The nanobody covered a patch of ferredoxin where two loops, one bearing cysteines and the other a proline and a valine, lay beside helical residues. The surface mixed nonpolar side chains with several negatively charged glutamates.

Ferredoxin target: MVKVTIDREGCISCEACWLLCPDFFEQNPNDELSQVTKPYRLGDDPAEGDAPASQEDCVREAADQCPVTVIFVED

Starting nanobody: QLQLVESGGGLVQAGGSLRLSCTASGSTRGRGWFRQGPGKEREFVAYILISRGRTPYADSVKGRFTISRDNAKNTLYLQMNSLKSEDTAVYYCAAIALEGGRYRVVWGKGTRVTVSS

This is the structural model for those sequences.
Amino acid sequence: MVKVTIDREGCISCEACWLLCPDFFEQNPNDELSQVTKPYRLGDDPAEGDAPASQEDCVREAADQCPVTVIFVED
Amino acid sequence: QLQLVESGGGLVQAGGSLRLSCTASGSTRGRGWFRQGPGKEREFVAYILISRGRTPYADSVKGRFTISRDNAKNTLYLQMNSLKSEDTAVYYCAAIALEGGRYRVVWGKGTRVTVSS
């Protein structure tokens, strides 16, 4: 598993992450910012999650393609 | 393959104005402007969400820059007014496109803006 962190204050809601990796990222309906989906979320923190091996490639691609670089992946 | 072509950059004196253009060769979901100044990392400038009509701006450019689009020409604009030396950068257009069944962010080659005192 890899730890994923979103700096949600820096998110511009560009849609890239949840279009690229929809099982792991979603748009929060209240503030429109990127958040981790519930199955992978650490506790109740919308900014933090654990990605299993099956999601690792798409979360790394989402982080790489984020135009404001607010997605961080730690091994 | 989606192509993004920027134009309109150049040399301008502080207090002046420029209009940047970005023409896309195909459909995009959203588009925006980013910039990279000398010795700095790329930073966000402005973005337009087509489906929601929302146009976020970086705080450093609010009130001075305006993002807009012309749907008939598939072209994104950035009107830059009251330019300052700190606006000197290569300005990049970026867009989200569906390519080969996958979404990705596509970047233009950039257009250089130099603001002299």

Every structure and binding outcome described here was predicted by computation, and none was measured. Numbering runs sequentially along each chain, without an antibody scheme.

At the start, the binder's Phe34, Phe44, Tyr47 and Trp107 together covered target Ile12, Cys14, Pro67 and Val68, while binder arginines paired with target Glu15, Glu32 and Glu61. Each trial made one swap in the working design, meaning the best variant so far, and was judged against it.

## Trial 1: position 49

The swap p.Leu49Arg, in the binder's CDR2 loop, improved predicted binding. Leucine had rested against target Ser13. Arginine hydrogen-bonded to that residue's backbone, lay against target Glu15 and formed a salt bridge with target Glu32, which binder Arg52 gave up. A polar side chain probably suited these acidic surroundings better than a greasy one. Arg49 entered the working design.

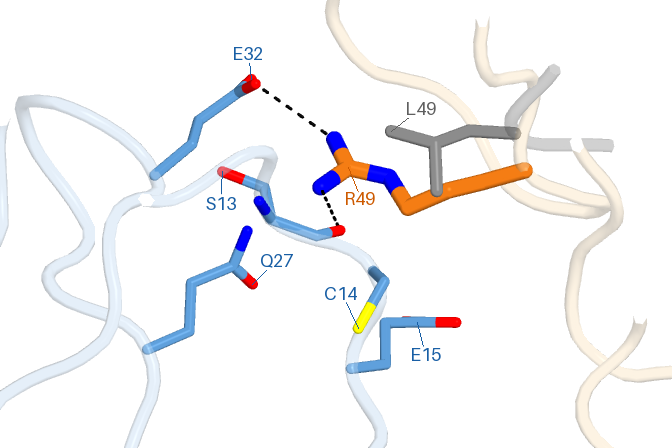
The p.Leu49Arg swap, with the old side chain in gray, the new one in orange and target residues, including Ser13, Glu15 and Glu32, in blue. In every panel, a dashed line is a polar contact in that particular model; a bond that most other predictions lack is treated as absent in the text.

## Trial 2: position 56

With p.Pro56Trp, at the far end of CDR2, predicted binding was reduced. Proline had only grazed target Ile12, whereas tryptophan leaned on target Ser13, and binder Arg49 gained polar contacts with target Ser13 and Glu15. These gains did not explain the result. Proline, which may have helped by restraining the backbone, was kept.

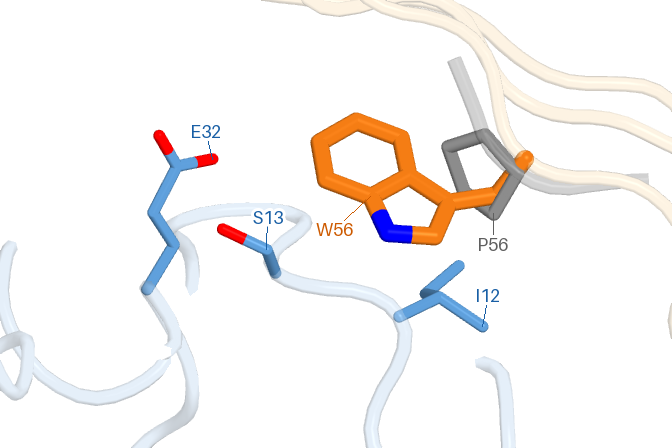
The p.Pro56Trp swap beside target Ile12, Ser13 and Glu32.

## Trial 3: position 103

In CDR3, p.Tyr103Ile reduced predicted binding. Isoleucine kept tyrosine's contact with target Leu19 and also reached Leu20. Elsewhere, binder Phe34 gained target Val68, but binder Ile96 lost target Glu15 and Ala16, and binder Arg54 lost its salt bridge to target Glu32. The aromatic ring may have helped seat the loop against the helix, and Tyr103 stayed.

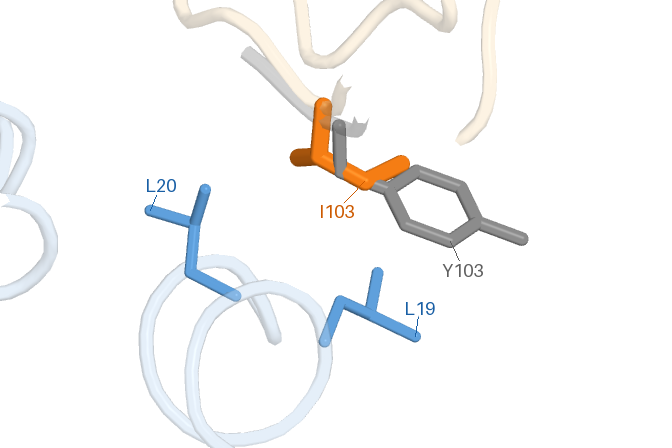
The p.Tyr103Ile swap with target Leu19 and Leu20.

## Trial 4: position 47

The swap p.Tyr47Trp, at the start of CDR2, left predicted binding essentially unchanged. Both rings covered target Ile12 and Cys14. Tryptophan lacked tyrosine's hydrogen bond to the Cys14 backbone, while binder Phe34 picked up target Val68. That bond therefore seemed dispensable when a broad ring remained. The working design retained tyrosine.

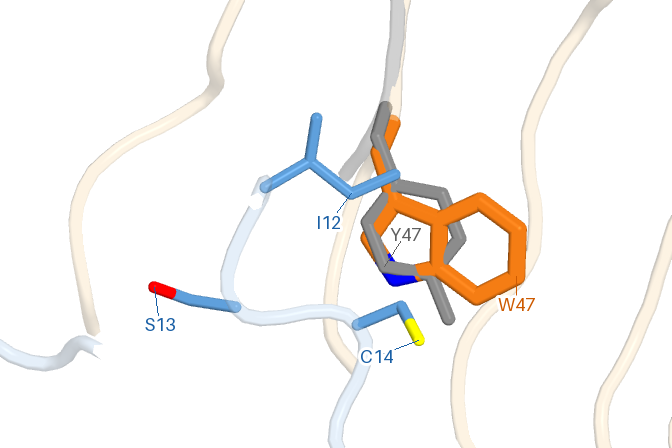
The p.Tyr47Trp swap near target Ile12, Ser13 and Cys14.

## Trial 5: position 49

Removing the side chain with p.Arg49Gly left predicted binding about the same. Arginine's contacts with target Ser13, Glu15 and Glu32 vanished, and glycine made no lasting ones. Binder Arg54 traded its Glu32 salt bridge for hydrogen bonds to target Ser13 and the Cys11 backbone, which may have compensated. The earlier gain thus perhaps owed as much to losing leucine as to adding charge. Arg49 was kept.

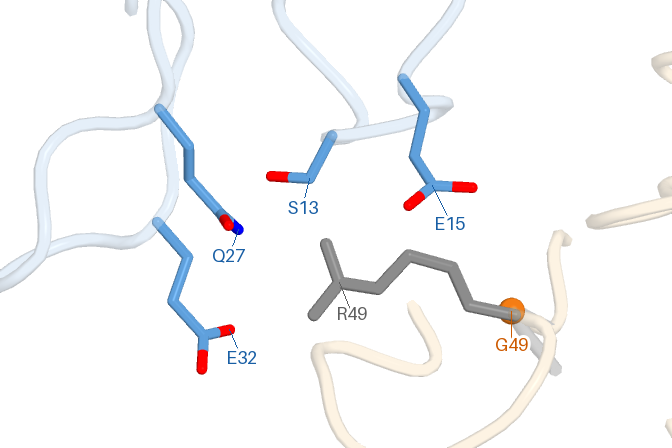
The p.Arg49Gly swap with target Ser13, Glu15, Gln27 and Glu32.

## Trial 6: position 103

After p.Tyr103Trp, predicted binding was effectively unchanged. The larger ring touched target Leu20 as well as Leu19, and binder Arg54 settled against target Glu32, but binder Ile96 lost touch with target Cys14 and Glu15. Another aromatic residue could apparently stand in for tyrosine without adding anything overall, so the swap was not carried forward.

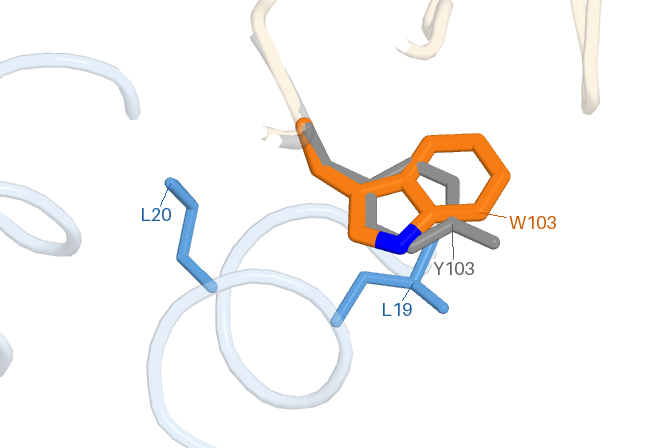
The p.Tyr103Trp swap beside target Leu19 and Leu20.

## Trial 7: position 47

The swap p.Tyr47Val sharply reduced predicted binding. Tyrosine had covered target Ile12 and Cys14, but with valine the binder could not be placed reliably, so there were no new contacts to interpret. A short, branched side chain was probably unable to span that part of the target loop. Tyr47 remained.

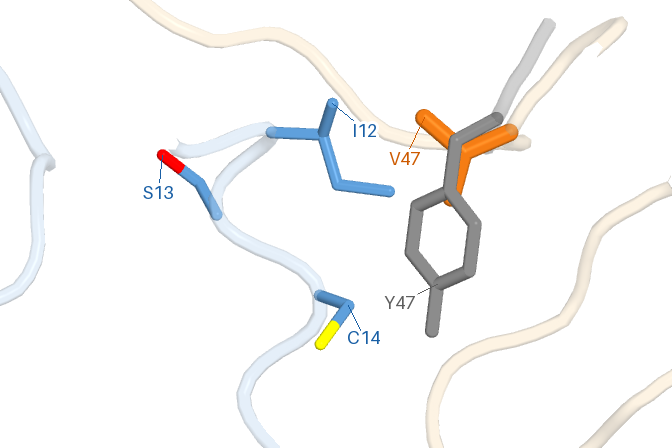
The p.Tyr47Val swap with target Ile12, Ser13 and Cys14.

## Trial 8: position 96

Near the base of CDR3, p.Ile96His reduced predicted binding. Isoleucine had touched target Cys14, Glu15 and Ala16. Histidine exchanged Glu15 for target Pro67 and hydrogen-bonded to the backbone of target Gln65. Binder Phe34 gained target Val68, while binder Tyr47 lost its hydrogen bond to Cys14. A bulky polar ring may have fitted poorly in this largely nonpolar spot, and it was dropped.

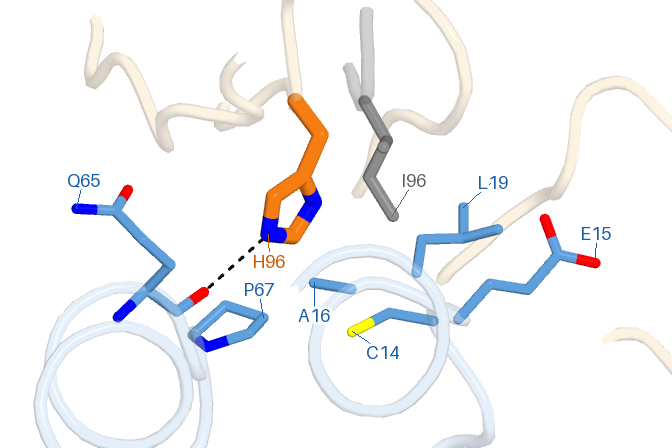
The p.Ile96His swap among target Cys14, Glu15, Ala16, Gln65 and Pro67.

## Trial 9: position 103

With p.Tyr103Leu, predicted binding was greatly reduced. Tyrosine had lain against target Leu19, whereas the leucine variant gave no trustworthy arrangement of the complex and was set aside. Together with the isoleucine and tryptophan results, this suggested a need for a flat ring beyond simple hydrophobicity. Why leucine fared worse than isoleucine was unclear.

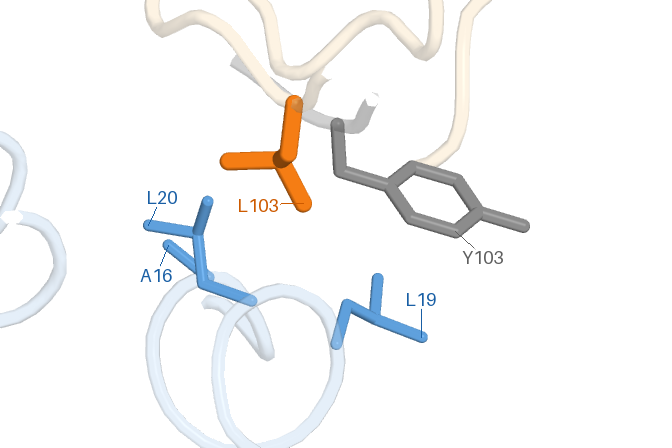
The p.Tyr103Leu swap with target Ala16, Leu19 and Leu20.

## Trial 10: position 56

Introducing p.Pro56Tyr reduced predicted binding. In place of proline's light touch on target Ile12, tyrosine met target Ser13 and hydrogen-bonded to target Glu32. Binder Arg49 moved its salt bridge from Glu32 to target Glu15. Both aromatic replacements had added contacts yet done worse, which hinted that proline's compactness or rigidity mattered more. Pro56 stayed.

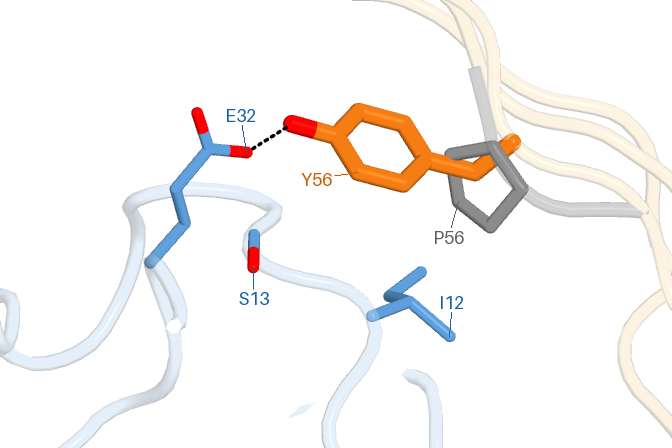
The p.Pro56Tyr swap near target Ile12, Ser13 and Glu32.

## Trial 11: position 49

The swap p.Arg49Ile led to reduced predicted binding. Isoleucine merely rested on target Ser13, without arginine's hydrogen bond or its contacts with target Glu15 and Glu32, and binder Arg52 resumed pairing with Glu32. This resembled the starting leucine. Since glycine had been tolerated, the likely problem was a nonpolar group shielding polar target atoms from water. Arginine was retained.

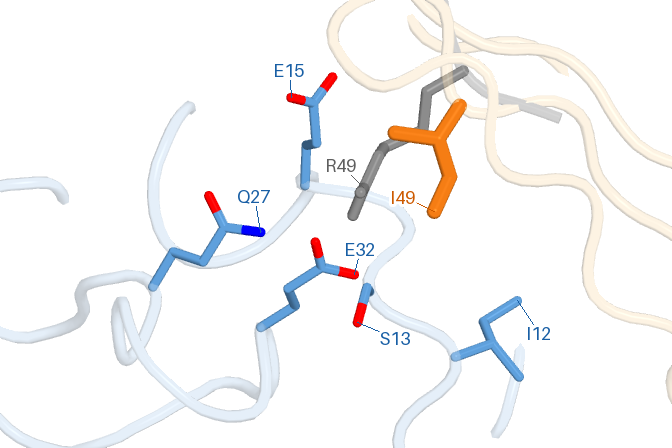
The p.Arg49Ile swap beside target Ser13, Glu15 and Glu32.

## Trial 12: position 47

After p.Tyr47Leu, predicted binding was reduced. Leucine still reached target Ile12 and Cys14 but made no hydrogen bond. Binder Arg49 slipped off target Glu15, and binder Ile96 gained target Leu19. Tryptophan had lost the same bond without penalty, so the missing aromatic face was the more plausible cause. Tyrosine kept its place.

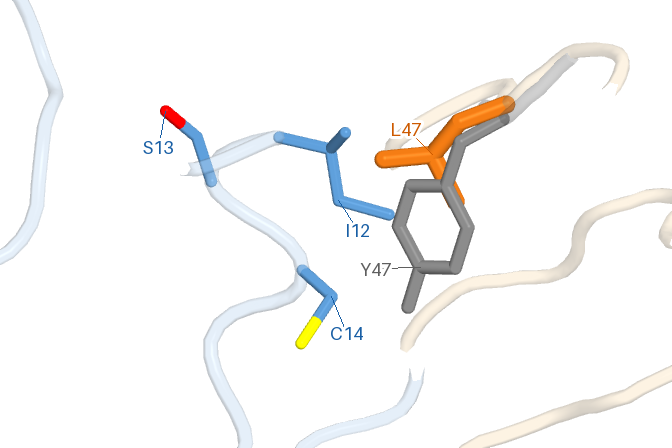
The p.Tyr47Leu swap alongside target Ile12, Ser13 and Cys14.

## Trial 13: position 96

Trimming one carbon with p.Ile96Val improved predicted binding. Valine held on to target Cys14 and Ala16 and let go of Glu15. Binder Arg54 lost its salt bridge to target Glu32 but lay against that residue and hydrogen-bonded to target Ser13 and the Cys11 backbone. The smaller nonpolar side chain may have let the target loop settle more comfortably. Val96 joined Arg49 in the working design.

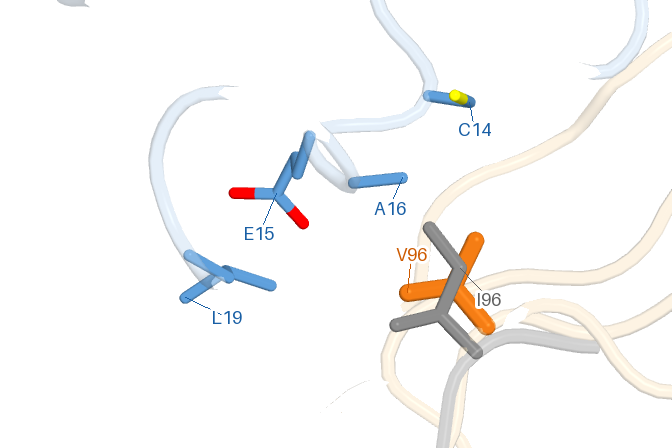
The p.Ile96Val swap with target Cys14, Glu15, Ala16 and Leu19.

## Trial 14: position 105

Late in CDR3, p.Val105His strongly reduced predicted binding. Valine had sat against target Gln65 and Pro67, with its backbone hydrogen-bonded to Gln65. Histidine kept that bond and Pro67, reached target Cys14, and replaced the packing on Gln65 with a bond to its backbone. Binder Arg104 gained Gln65, while binder Val96 lost Cys14. Crowding of Val96 was possible, though the contacts hardly explained so large a drop. Val105 stayed.

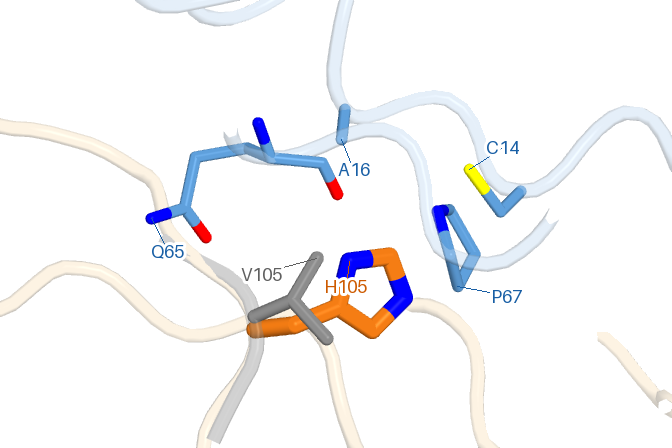
The p.Val105His swap among target Cys14, Ala16, Gln65 and Pro67.

## Trial 15: position 29

In CDR1, p.Arg29Ser reduced predicted binding. Arginine had formed a salt bridge with target Glu15 while lying against target Leu19, and serine scarcely reached either. Being short and neutral, it presumably supplied neither the charge nor the packing surface, and it was not kept.

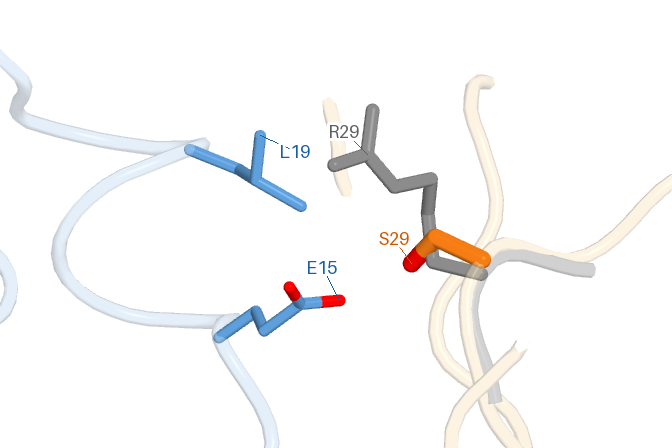
The p.Arg29Ser swap near target Glu15 and Leu19.

## Trial 16: position 29

With p.Arg29Leu, predicted binding was also reduced. Leucine preserved the contact with target Leu19 but could not pair with target Glu15. Nonpolar contact alone thus appeared insufficient, pointing to the salt bridge as the important loss in both replacements. Arg29 remained in the working design.

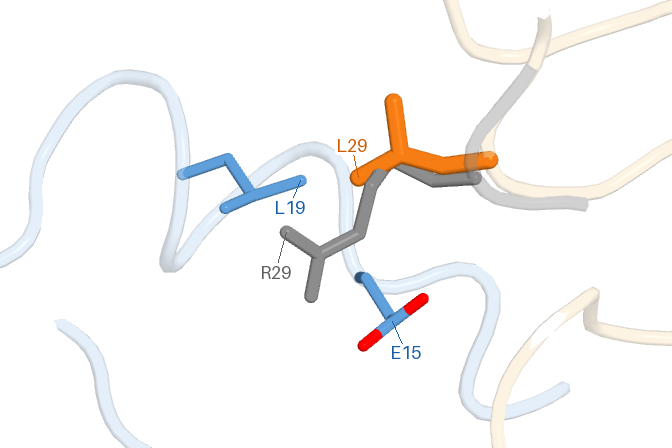
The p.Arg29Leu swap with target Glu15 and Leu19.

## Trial 17: position 31

The CDR1 swap p.Arg31Met improved predicted binding. Neither side chain touched the target consistently, so the contacts offered no explanation. An uncharged residue might have supported the binder's own loop packing, but that was conjecture. Met31 was carried forward with Arg49 and Val96.

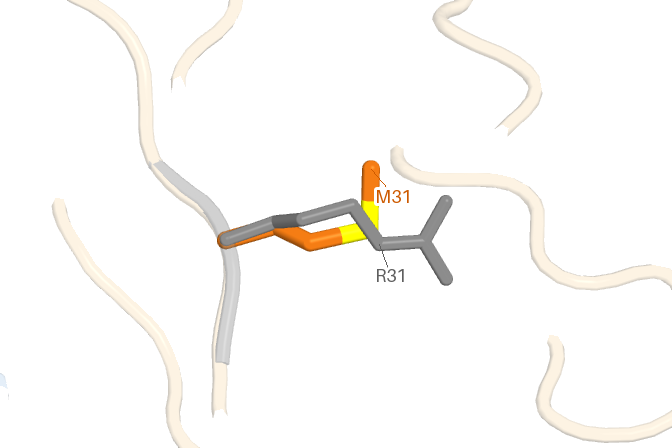
The p.Arg31Met swap, with no target residue near enough to be drawn.

## Trial 18: position 47

Making p.Tyr47Ile reduced predicted binding severely. Tyrosine had still covered target Ile12 and Cys14, by now without its hydrogen bond, whereas isoleucine yielded no dependable model of the complex. Like valine, isoleucine branches close to the backbone, a shape that seemed to suit this site even less than leucine's. Tyr47 was retained.

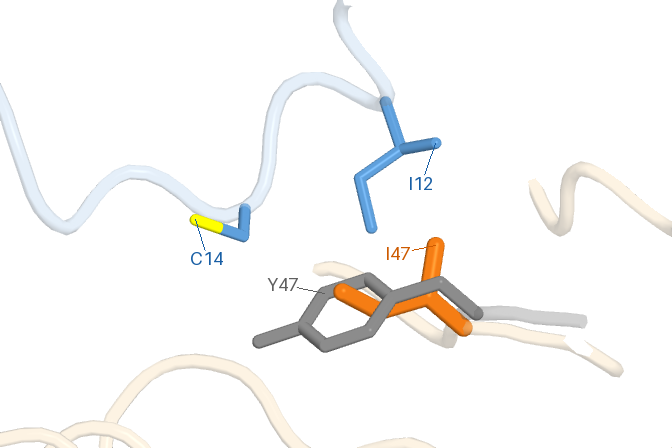
The p.Tyr47Ile swap with target Ile12 and Cys14.

## The best design and what the target favored

The best design carried p.Arg31Met/p.Leu49Arg/p.Ile96Val. Its predicted binding was greatly improved over the start, and its interface was modelled with confidence.

Final nanobody: QLQLVESGGGLVQAGGSLRLSCTASGSTRGMGWFRQGPGKEREFVAYIRISRGRTPYADSVKGRFTISRDNAKNTLYLQMNSLKSEDTAVYYCAAVALEGGRYRVVWGKGTRVTVSS

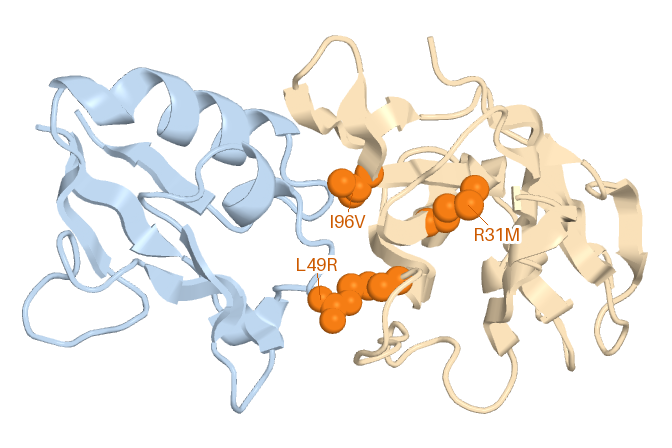
The whole final complex, with the target in pale blue, the binder in pale orange and the side chains that differ from the start as orange spheres.

The predictions favored aromatic rings at binder position 47, over target Ile12 and Cys14, and at position 103, against target Leu19. Tyrosine or tryptophan served at either site, while every aliphatic replacement did worse. Compact valines were preferred at position 96, facing target Cys14 and Ala16, and at position 105, facing target Gln65 and Pro67. Binder Phe34, Phe44 and Trp107 completed the cover over target Ile12, Pro67 and Val68, although they were never varied.

Around that nonpolar core, the models favored Arg29 for pairing with target Glu15. Position 49 accepted arginine, which also paired with Glu15 in the final complex, or glycine. Binder Arg54 supplied hydrogen bonds to the target's cysteine loop, and methionine was preferred to arginine at position 31 despite making no steady contact.

The predictions argued against leucine or isoleucine at 49, histidine at 96 or 105, and large aromatics in place of Pro56. Several of those variants added hydrogen bonds or contacts and still fared worse, so a side chain's size, shape and polarity appeared to matter more on this surface than how much of the target it touched.